Q: The target is the CST complex subunit Stn1 N-terminal domain-containing protein from Ditrysia.

Target sequence: MDNIQKHPLKLYIQDIFRAKQTVENKYIYEIFGIKFKNIMVHGIVTAVYNKCSTTTNLEISDATASVQVYYDTTKSNNNLSNNTIKELLKDFAKASKYHDDNLNCISSLLDLMIKKKDNIMNFIEGDYVSVVGDIFVDEIRNIRMLSAYECKPTSIERDVVWMEELRYLYENFYLWNKISDNTEPPEIT

Starting minibinder: SREKEERRQLYQRAIRNLKIMRKYLQNDLASELRAGAPQKDIALIRFMLAIARKGIALNQAFIAAL

A: All structures and binding effects discussed here are computed predictions, not experimental findings.

Q: The binder's loop residue A37 only grazes target P153. Would A37L disrupt binding?

A: No, predicted binding looks undisturbed. The leucine rests against target T154, while binder A35 and G36 lose their backbone hydrogen bonds to that residue. The added packing, with new contacts around target N77 and N78, may offset the loss. The starting design remains the parent sequence, the best so far and the basis for the next mutant.

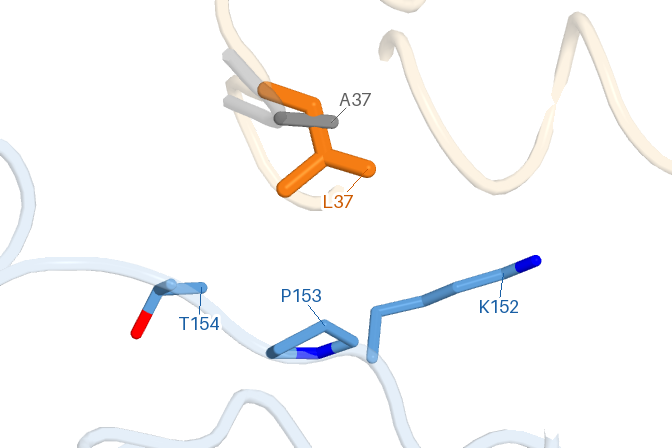
A37L beside target K152, P153 and T154, with the old side chain gray, the new one orange and target residues blue. Each close-up shows one of several predicted models, with close polar atoms joined by dashes; the discussion ignores those that don't recur across predictions.

Q: R34, in the binder's first helix, forms a salt bridge with target E150. What would you expect from R34Q?

A: Expect roughly unchanged binding. The glutamine gives up the salt bridge and lies against target M40 instead. That charge pair seems dispensable, perhaps because the new contact compensates. The edit is not kept.

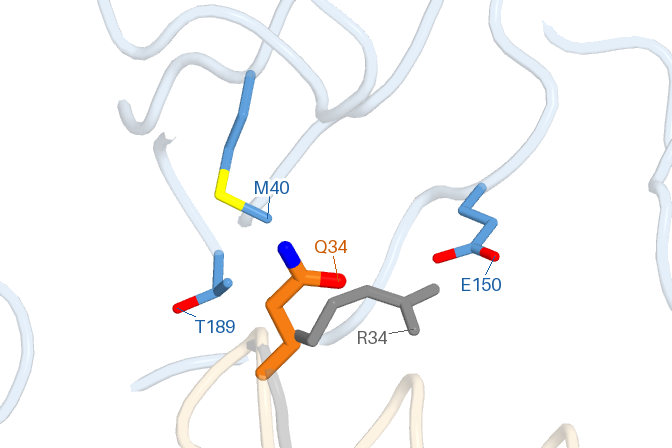
R34Q with target M40, E150 and T189.

Q: In the same helix, D28 makes salt bridges with target K116 and K152. Should D28A be considered a downgrade from the parent sequence?

A: Yes, a predicted downgrade. Alanine loses both bridges and barely reaches target N78, and binder E32 also loses its bridge to K116. These lysines probably need a negative charge nearby, which a methyl group cannot supply. D28 stays.

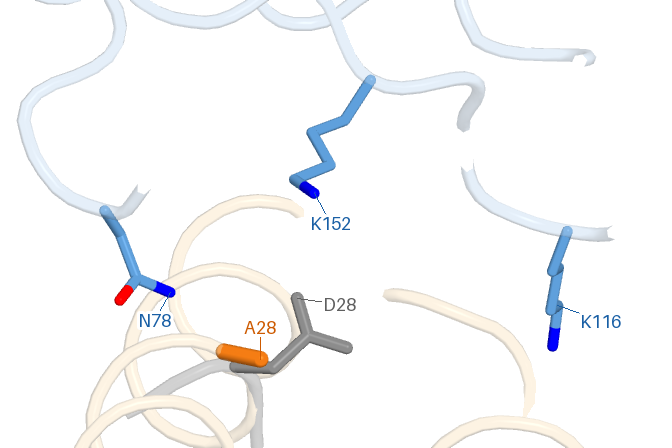
D28A with target N78, K116 and K152.

Q: M48, in the binder's second helix, sits against target L109, L112 and M113. Is the M48F mutant a weaker or stronger partner?

A: Weaker, by the prediction. The mutant cannot be placed on the target with confidence, so there are no contacts to interpret. One possibility is that flexible methionine fits this hydrophobic helix face in a way a rigid ring cannot. The parent sequence keeps M48.

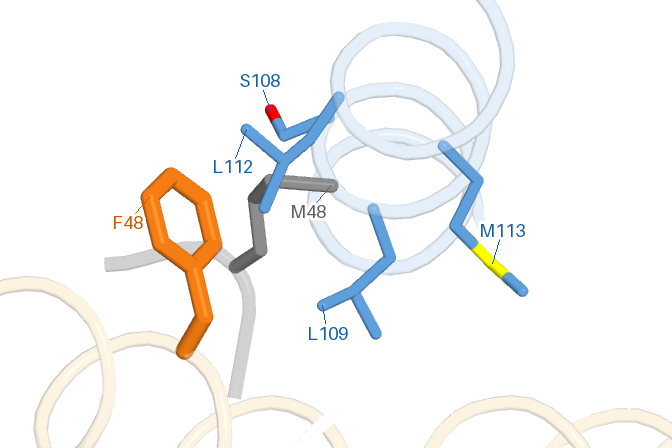
M48F with target S108, L109, L112 and M113.

Q: I45, also in the second helix, touches target K116. My colleague thinks the I45T mutant binds more poorly than the parent sequence. Is that true?

A: No, it is predicted to bind far more strongly. The threonine forms a hydrogen bond to K116. Binder L25 and D28 now pack against that lysine too, and L25 meets target M113, although binder E32 loses its salt bridge to target K152. A small hydroxyl-bearing side chain probably suits the lysine's charged tip better than a hydrocarbon does, and may let its neighbors close in. I45T joins the parent sequence.

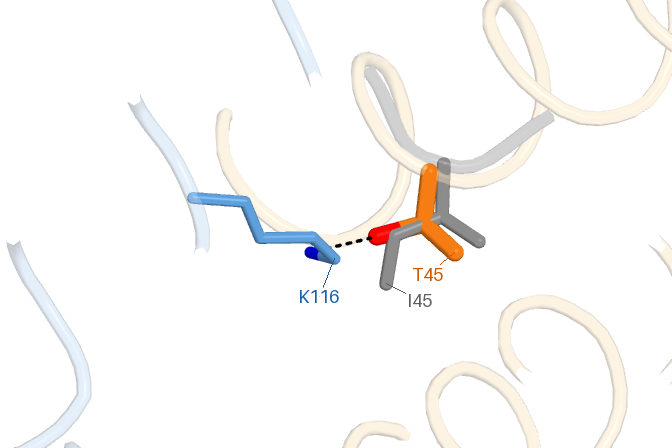
I45T with target K116.

Q: In the binder's first helix, M21 contacts target L88, L109, L110 and M113, and N27 touches target N78. Would M21A+N27S disrupt binding?

A: Yes, modelled binding is weakened. S27 makes a hydrogen bond to N78, but A21 retains only M113, and binder Y24 loses its backbone hydrogen bond to N78. Stripping a large side chain from a hydrophobic patch is a plausible cause, though the two edits cannot be judged separately. Neither is carried forward.

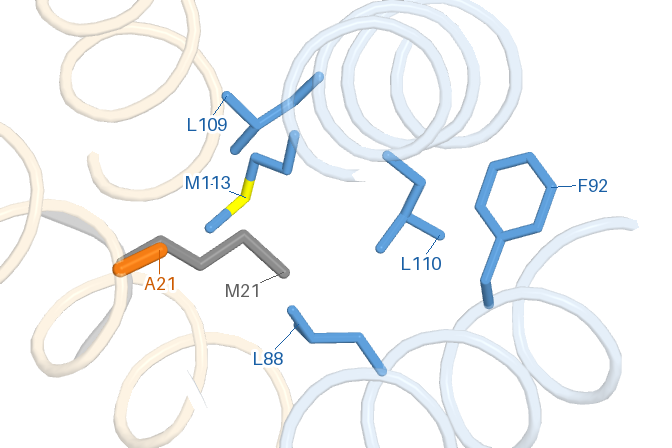
M21A with target L88, F92, L109, L110 and M113.

Q: Binder L10, in the first helix, leans on target K94, while binder L58, in the second, just brushes target D101 and C105. What would you expect from L10W+L58Y?

A: Expect about the same binding. W10 settles against target A95 and Y98, and Y58 against target N102. Elsewhere, contacts are both gained and lost, with binder F47 leaving target L112, for example. The larger rings seem to rearrange the interface without improving it, and the parent sequence stands.

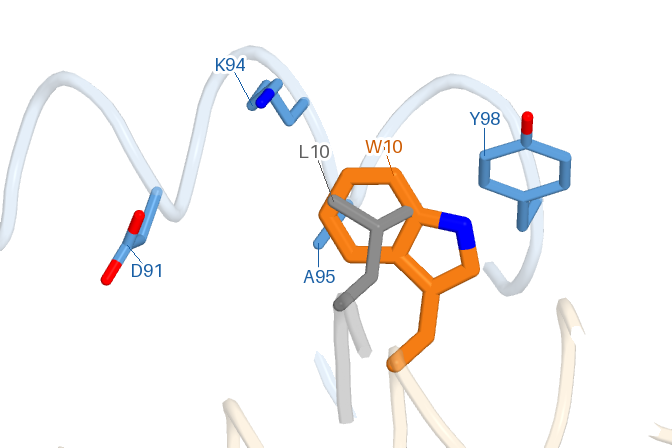
L10W with target D91, K94, A95 and Y98.

Q: N17, in the binder's first helix, lies against target L88. Should we count N17H as a downgrade?

A: No, it is computed to be essentially a lateral move. Histidine keeps L88, adds target E87 and D91, and hydrogen-bonds to D91. The contacts do not explain the lack of gain, though an exposed hydrogen bond often just replaces one to water. N17 is retained.

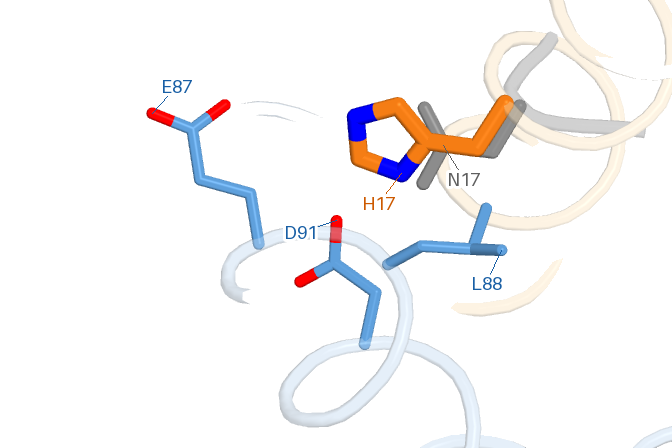
N17H with target E87, L88 and D91.

Q: Back to binder N27, which touches target N78. Is the N27Y mutant a weaker or stronger partner?

A: Apparently neither, in the model. Tyrosine still touches N78 and reaches target E150 with a hydrogen bond, while binder S31 stops packing against E150. That may be an even trade. The parent sequence is unchanged.

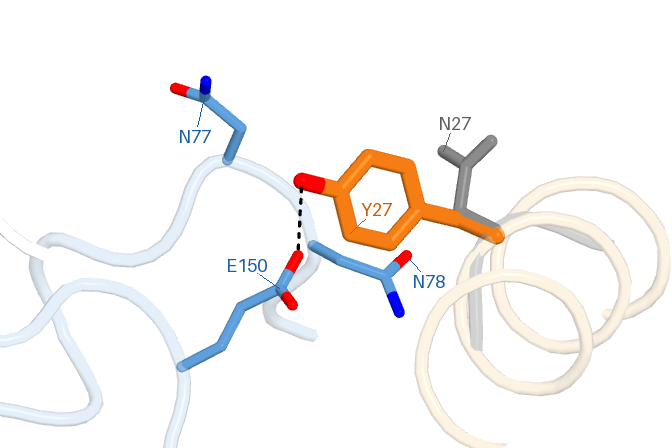
N27Y with target N77, N78 and E150.

Q: In the current parent sequence, loop residue A37 lightly touches target P153 and T154. My colleague suspects that A37Q binds more poorly. What is your opinion?

A: The prediction agrees, and the drop is large. Glutamine hydrogen-bonds to the backbone of P153, but binder G36 loses its backbone hydrogen bond to T154 and binder S31 comes away from target K152. The loop may be pulled into a less favorable position. Yet A37L also lost the G36 bond without harm in the starting design, so that loss alone does not explain the drop. Alanine stays.

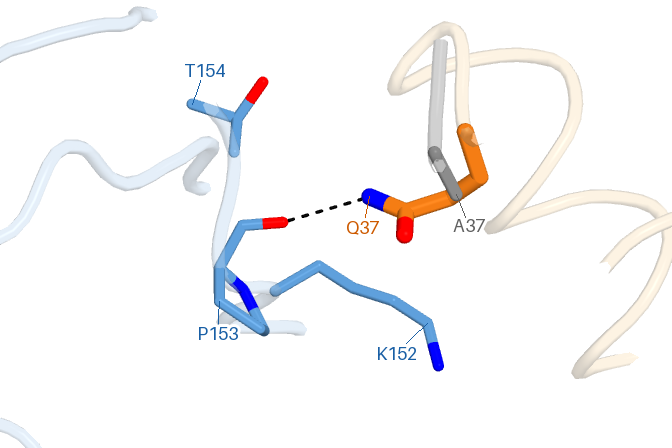
A37Q with target K152, P153 and T154.

Q: Binder L10 touches target K94, and binder M48 now contacts target L109, L112, M113 and K116. Would L10G+M48Y disrupt binding?

A: Yes, predicted binding suffers. G10 has no stable contact with the target, and Y48 holds only L109 and L112. Glycine tends to destabilize helices, and the M48F result suggests that a ring fits poorly at position 48, so either edit or both could be responsible. Both are set aside.

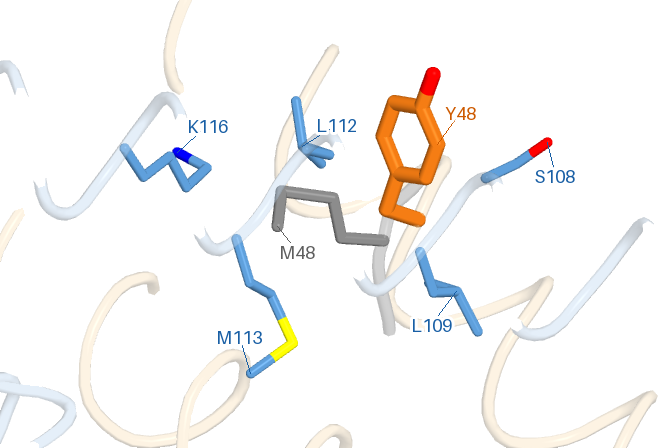
M48Y with target S108, L109, L112, M113 and K116.

Q: Binder D28 packs against target K116 and pairs with the charges of both K116 and K152. What would you expect from D28W?

A: Expect weaker binding, most likely. Tryptophan spreads over target N78, K116, I120 and K152, but it cannot form salt bridges. Since small alanine and large tryptophan both fare worse here, the negative charge probably matters more than the surface covered. The parent sequence keeps its aspartate.

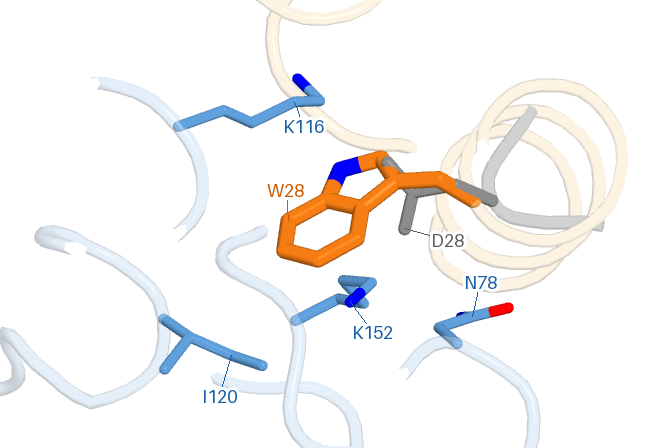
D28W with target N78, K116, I120 and K152.

Q: Binder M21 sits among target L88, L109, L110 and M113, and I51, in the binder's second helix, meets target C105 and L109. Is M21I+I51Q a downgrade from the parent sequence?

A: No, a predicted upgrade. I21 keeps L109 and M113 and exchanges the other two for target L80 and T84, while Q51 touches only C105. Binder N17 gains contact with T84 and a hydrogen bond to target E87. Branched isoleucine may seat the first helix better while remaining hydrophobic, but neither edit appears alone, so the credit cannot be assigned. Both enter the parent sequence.

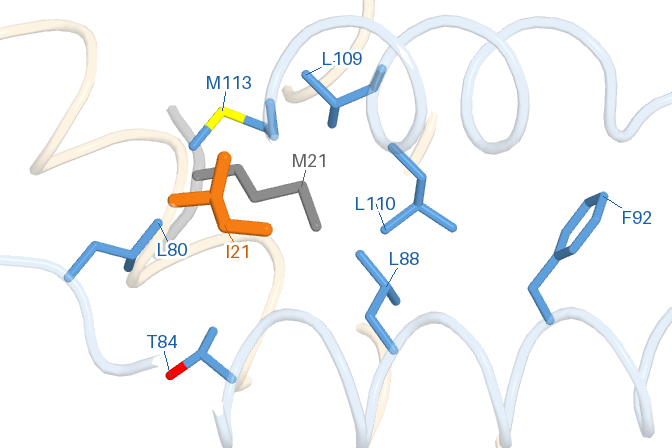
M21I with target L80, T84, L88, F92, L109, L110 and M113.

Q: A14, in the binder's first helix, scarcely reaches target L88 and D91. Is the A14M mutant a weaker or stronger partner?

A: Stronger, it appears from the model. Methionine packs against both and extends to target F92, A95 and I106. Its long, flexible side chain probably fills a largely hydrophobic hollow that alanine leaves empty. A14M is carried forward.

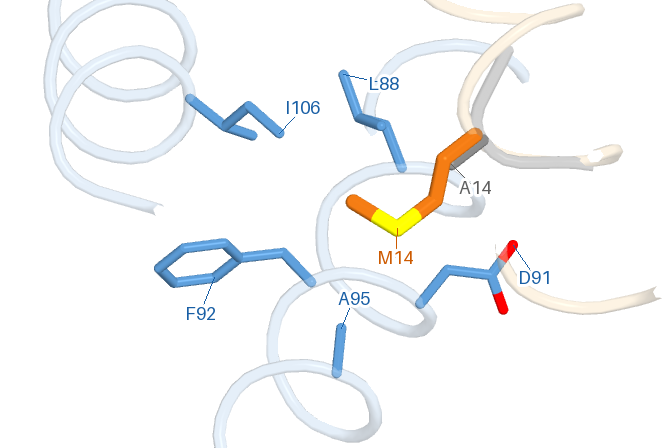
A14M with target L88, D91, F92, A95 and I106.

Q: With binder M14 now touching target L88, D91, F92, A95 and I106, my colleague thinks M14N would bind more poorly than the parent sequence. Is that so?

A: Yes, the prediction supports your colleague. Asparagine keeps only L88. It is shorter and polar, so it presumably neither fills the hollow nor suits its lining. Together with the alanine comparison, this points to a need for hydrophobic reach. M14 stays.

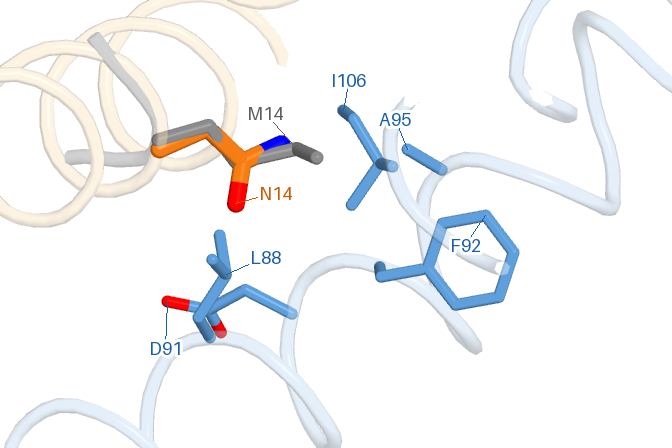
M14N with target L88, D91, F92, A95 and I106.

Q: Which design ranks highest overall?

A: The one carrying A14M+M21I+I45T+I51Q. It is predicted to bind far better than the starting design, and its interface is modelled with confidence.

Its sequence: SREKEERRQLYQRMIRNLKIIRKYLQNDLASELRAGAPQKDIALTRFMLAQARKGIALNQAFIAAL

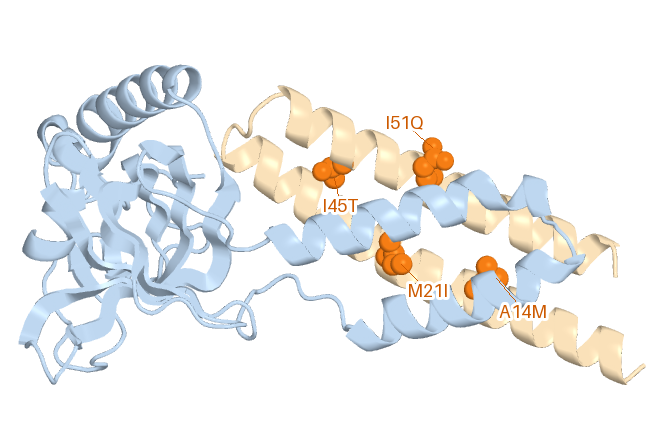
The whole final complex, with the target pale blue, the binder pale orange and the side chains of A14M+M21I+I45T+I51Q as orange spheres.

Q: What does this target want from a binder?

A: The predictions favor nonaromatic hydrophobic side chains against the target's helices. At binder position 14, that means methionine reaching target L88, F92, A95 and I106. At position 48, it means methionine lying across target L109, L112 and M113. At position 21, isoleucine does well, at least alongside glutamine at 51.

Around target K116 and K152, they favor polar partners: aspartate at binder position 28 to pair with both lysines, and threonine at 45 to hydrogen-bond to K116. Binder positions 17, 27 and 34 look more tolerant, since the single edits there change the contacts with little predicted effect.

They disfavor removing the charge at 28, an aromatic ring at 48, a short side chain at 14 and, especially, glutamine at loop position 37. Alanine at 21 and glycine at 10 are also suspect, though each appears only with a second edit. Throughout, matching a side chain's shape and chemistry to its patch of target seems to count for more than simply adding contacts.